Interviewer: What is the target, and where does the binder sit?

Designer: It is glutamate racemase from Treponema pallidum subsp. pallidum. The binder, a nanobody, is modelled against a mostly helical surface. All structures here are computed, and whether a mutation helps or hurts binding is a prediction that no experiment has checked.

Interviewer: The target sequence is: MSDRREQFQYAFLDSGIGGLPYAHALRVRVPEASLVYVADRVYFPYGNKSSAQIIARASAVLQKVQTNFSPHIVVLACNSMSVNALEFLRAQVSVPVVGVVPAIKQAVACSHKKHIGVLATQCTITHPYTACLRAQFGAGCVFQMRADARLIECLERGLIFEVEDMQREAVARSVMPFQEAGVDVLVLACTHFVHVRHLFQDCVGTSCTVVDSLEGVVRRTLRLCPPQSQLRGNAACYVTGARDAVCAARYARYAQHFGLRWAGFLDV

The starting nanobody is: EVQLVESGGGLVQAGESLRLSCAASGSIGVILFMGWYRQPPGKQREGVAAIDMLNITAYAESVKGRFAISKANAKNTVYLQMNSLRPEDTAVYYCKVTTLTGHYWGQGTQVTVSS

Numbering runs sequentially along each chain, without an antibody scheme, and the parent is the best design so far. What does F33L in CDR1 do?

Designer: It is predicted to destabilize the complex strongly. F33 rests against target E87 and F88, while the leucine variant has no reliable placement. The broad aromatic ring may be needed to cover that patch.

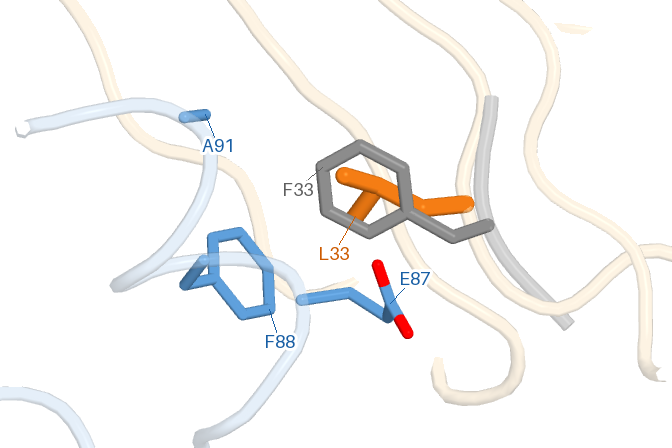
F33L beside target E87, F88 and A91, with the old side chain gray, the new one orange and target residues blue. These views use one predicted model apiece and draw its polar contacts as dashes; some don't hold up in repeat predictions, and the text doesn't count them.

Interviewer: And H103S, in CDR3?

Designer: This is predicted to stabilize the complex, and the variant becomes the parent. Histidine grazes target E87 and R90, serine only E87. Elsewhere, binder G47 gains a backbone-to-backbone hydrogen bond with target A91, so the smaller residue may let the framework settle better.

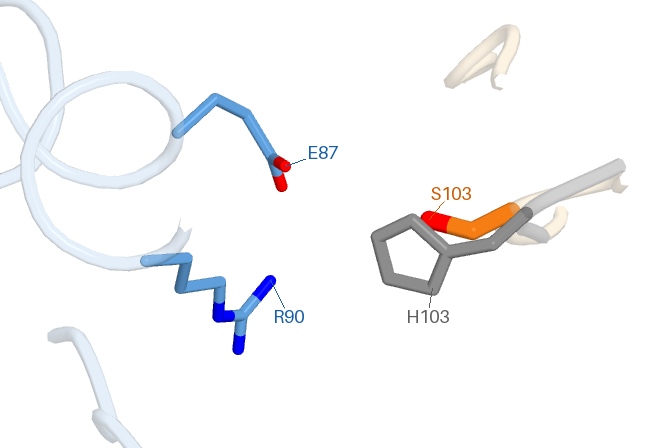
H103S with target E87 and R90.

Interviewer: What about D52F in CDR2?

Designer: A large destabilization is predicted. D52 lies against target F88, but with phenylalanine no dependable binding arrangement emerges. There may be no room for another ring.

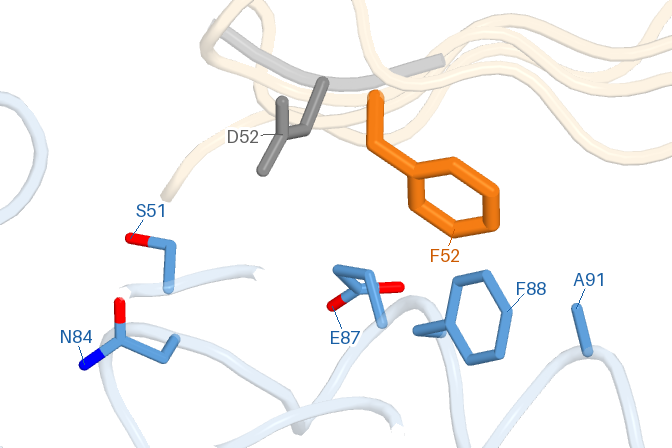
D52F near target S51, N84 and F88.

Interviewer: How does nearby A50L fare?

Designer: Predicted stability is about the same, so the parent stays. Leucine keeps alanine's contact with target F88 and adds A91, but binder G47 loses its hydrogen bond. The gain and loss may cancel.

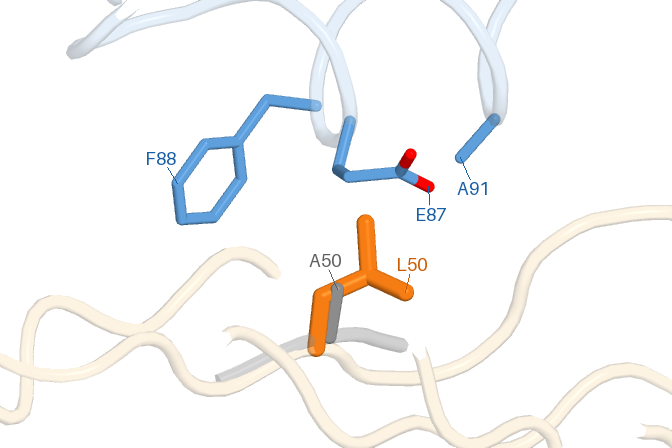
A50L with target E87, F88 and A91.

Interviewer: What happens with D52L?

Designer: It is predicted to destabilize the complex severely. Aspartate touches target F88, whereas the leucine variant cannot be placed with confidence. Both replacements are larger and nonpolar, suggesting that aspartate's size or polarity matters.

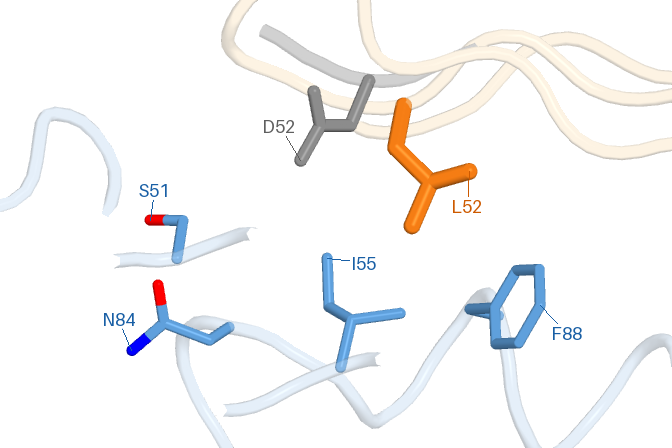
D52L among target S51, I55, N84 and F88.

Interviewer: And L100M in CDR3?

Designer: The prediction is essentially unchanged, and leucine stays. Both side chains meet target Y129, C132, L133 and Q136, as one might expect of hydrophobic residues of similar size.

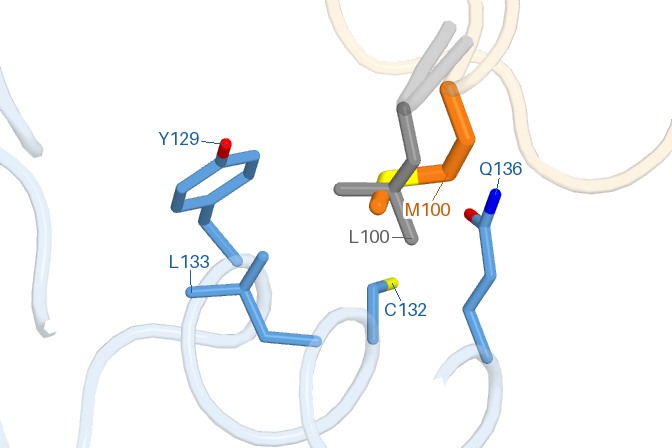
L100M with target Y129, C132, L133 and Q136.

Interviewer: What does F33K do?

Designer: Lysine is predicted to destabilize the complex greatly. Although it could in principle pair with target E87, no convincing bound structure results. A flexible, charged chain is probably a poor substitute for a ring against target F88.

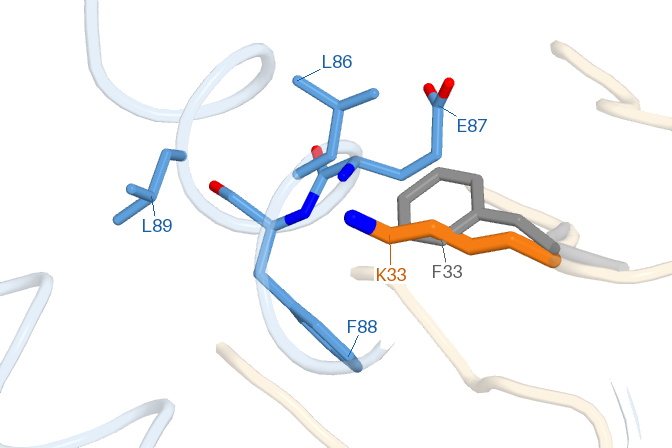
F33K laid onto the parent's pose, near target E87 and F88.

Interviewer: What about A58L in CDR2?

Designer: Stabilization is predicted, and the mutation is carried forward. Alanine touches only target F88, while leucine also reaches Q92. The longer side chain seems to fill available space beside the ring.

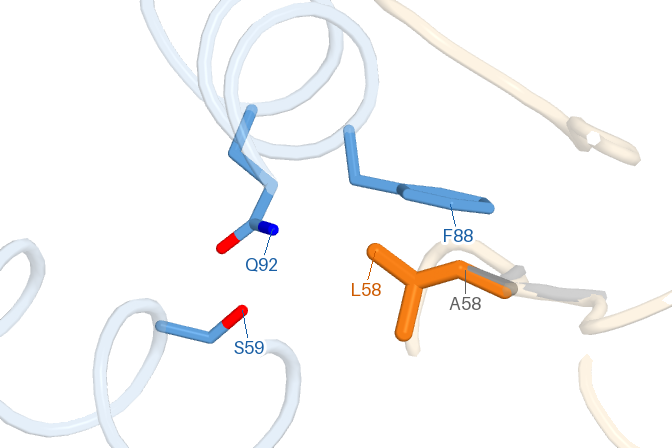
A58L with target S59, F88 and Q92.

Interviewer: How does L100P compare?

Designer: It is predicted to destabilize the complex sharply. Proline keeps target Q136 but gives up Y129, C132 and L133. Binder L32 picks up target C132, while binder G47 loses its hydrogen bond. The lost hydrophobic packing probably contributes.

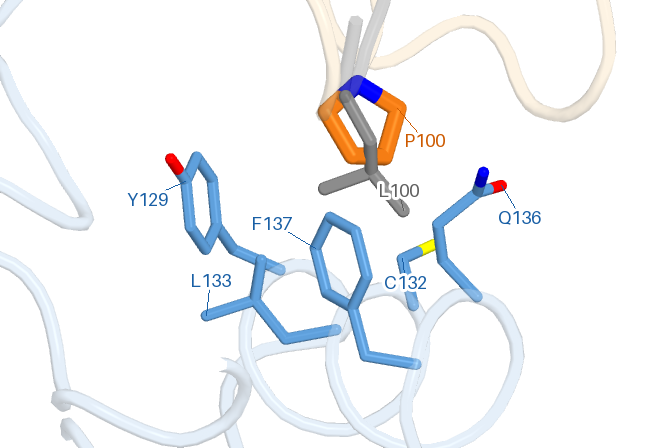
L100P with target Y129, C132, L133 and Q136.

Interviewer: And L100Y?

Designer: Here too, the predicted destabilization is large. Leucine fits against the target helix around C132 and L133, but the tyrosine variant finds no trustworthy position. Its rigid ring may be too bulky.

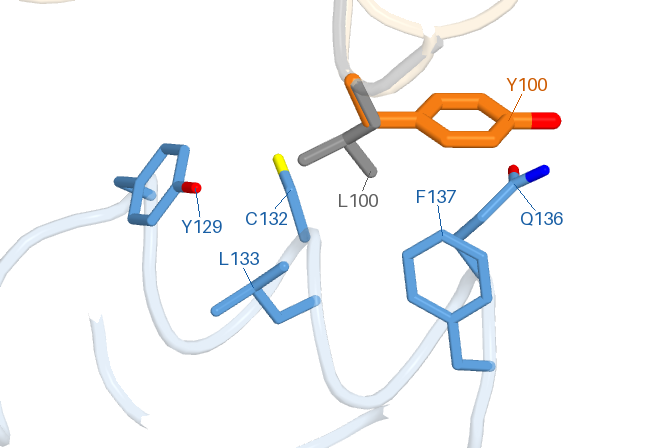
L100Y laid onto the parent's pose, near target Y129, C132, L133 and Q136.

Interviewer: What does F33L do now that the parent carries H103S+A58L?

Designer: It is predicted to destabilize the complex. Leucine still touches target E87 and F88, but E87 loses its salt bridge with binder K96 and its hydrogen bond with binder T98. The binder's G47 bond goes too, so phenylalanine may help keep the surrounding interface aligned.

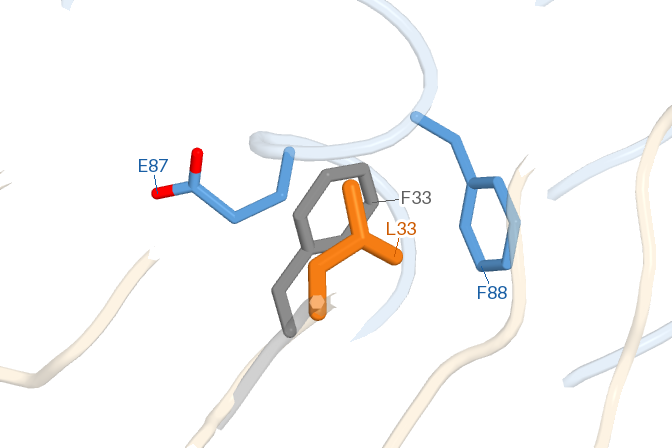
F33L with target E87 and F88.

Interviewer: What about M53I+L100P+T101L?

Designer: Together they are predicted to stabilize the complex, and all three enter the parent. I53 touches target P128 as methionine does. P100 meets target C132 and Q136, giving up Y129 and L133. Where T101 has no consistent partner, L101 reaches target Q136 and F137. Binder L32 adds target C132, and binder T98 loses its hydrogen bond to target E87. The new leucine may make up for proline's lost packing, but no variant isolates its effect.

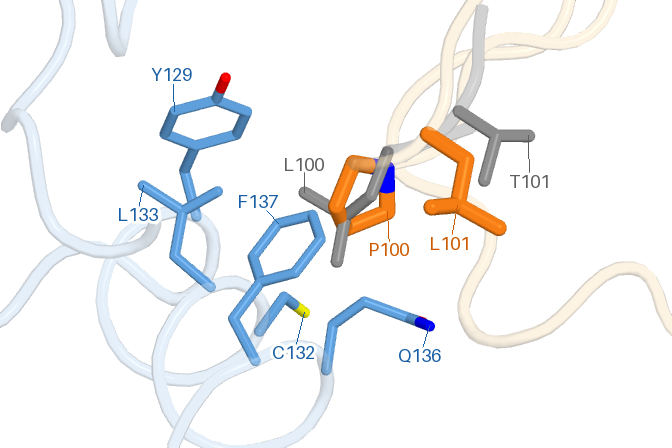
L100P+T101L with target C132, Q136 and F137.

Interviewer: How does I56Y in CDR2 fare?

Designer: The complex is predicted to be strongly destabilized. I56 nestles among target S51, A52, I55 and F88, and with tyrosine the binding position becomes uncertain. That niche probably suits a compact aliphatic group better than a long ring.

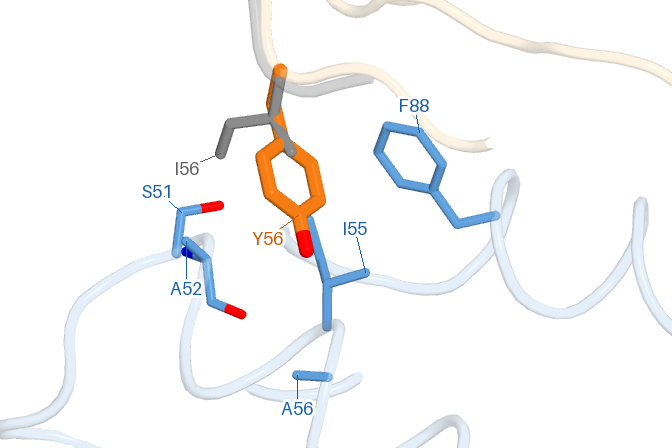
I56Y laid onto the parent's pose, among target S51, A52, I55 and F88.

Interviewer: And T98V in CDR3?

Designer: Valine is predicted to stabilize the complex and is kept. Both residues lie against target E87, so the contacts alone don't explain it. Threonine's hydroxyl no longer bonds to E87 in this parent, and replacing it with a methyl may avoid burying an unpaired polar group.

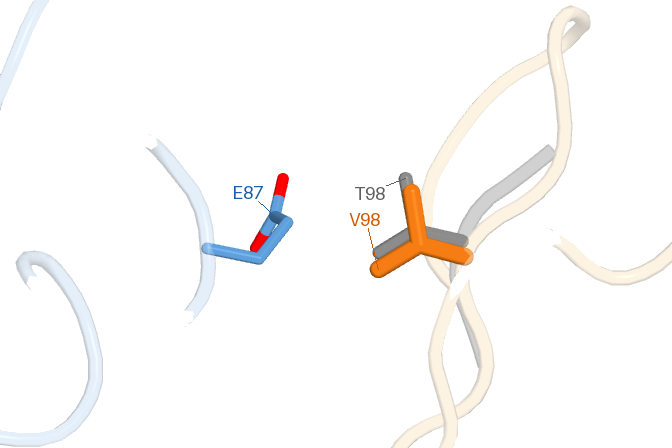
T98V beside target E87.

Interviewer: What comes of F33Y+A50V+V98H?

Designer: The combination is predicted to destabilize the complex. Y33 keeps target E87 and F88, adds Y129 and hydrogen-bonds to the backbone of target V83 and N84. V50 retains target F88, and H98 adds a hydrogen bond to valine's contact with E87. These gains don't account for the result. Burying polar groups may cost more than the bonds return, but no single mutation can be blamed.

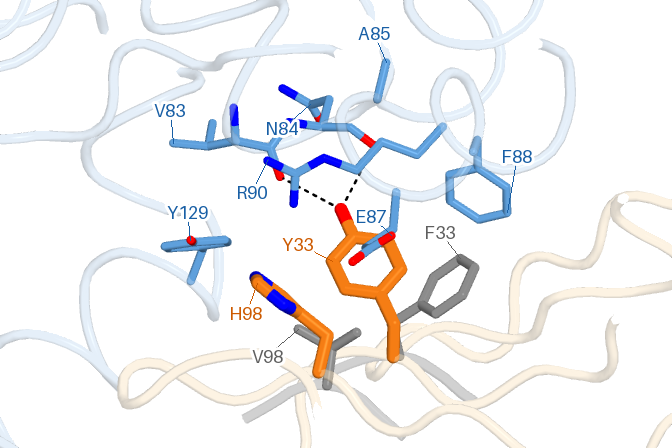
F33Y+V98H with target V83, N84, E87, F88 and Y129.

Interviewer: And F33L on the current parent?

Designer: A large destabilization is predicted. Leucine touches target E87 and F88 just as phenylalanine does, so the partners offer no explanation. A flat ring may simply fit them more closely.

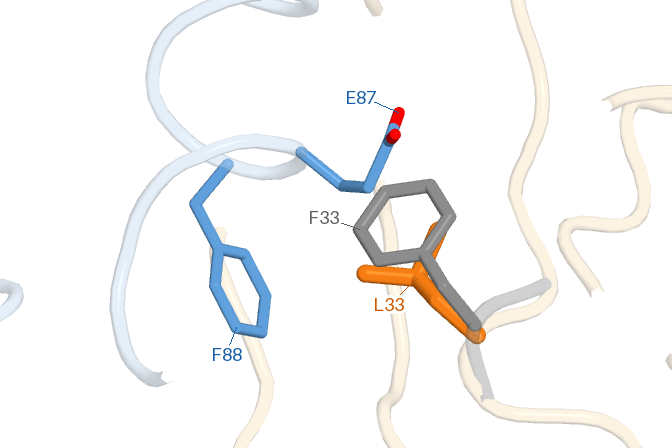
F33L beside target E87 and F88.

Interviewer: Which design is best overall?

Designer: The one carrying M53I+A58L+T98V+L100P+T101L+H103S. Its complex is predicted to be far more stable than the starting one, and its interface is modelled with confidence.

Its sequence is: EVQLVESGGGLVQAGESLRLSCAASGSIGVILFMGWYRQPPGKQREGVAAIDILNITLYAESVKGRFAISKANAKNTVYLQMNSLRPEDTAVYYCKVVTPLGSYWGQGTQVTVSS

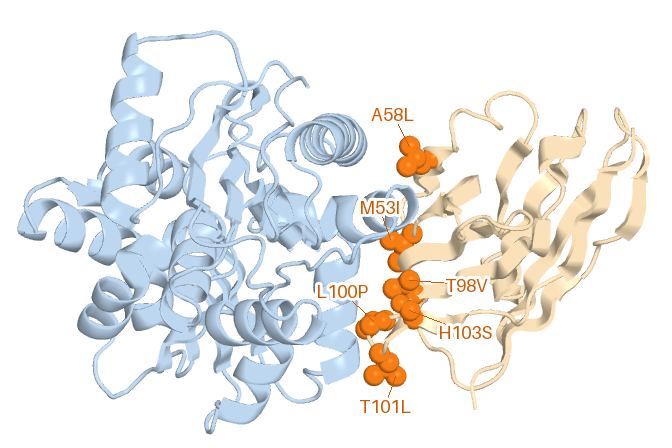
The final complex, with the target pale blue, the binder pale orange and side chains that differ from the start as orange spheres.

Interviewer: So what does this target want from a binder?

Designer: The predictions favor surrounding target F88 with phenylalanine at binder position 33, aspartate at 52, isoleucine at 56 and leucine at 58, while alanine suffices at 50. Around target E87, they favor a salt bridge from binder K96, nonpolar V98 and small S103. Binder G47 supplies a backbone bond to target A91.

Along the target stretch from H127 to F137, they favor aliphatic cover from binder V30, L32, I53 and L54. Position 100 takes leucine or methionine, or proline when accompanied by I53 and L101.

They disfavor leucine or lysine at 33, large hydrophobic residues at 52, tyrosine at 56 or 100, and proline alone at 100. Extra contacts or hydrogen bonds do not by themselves promise a more stable predicted complex.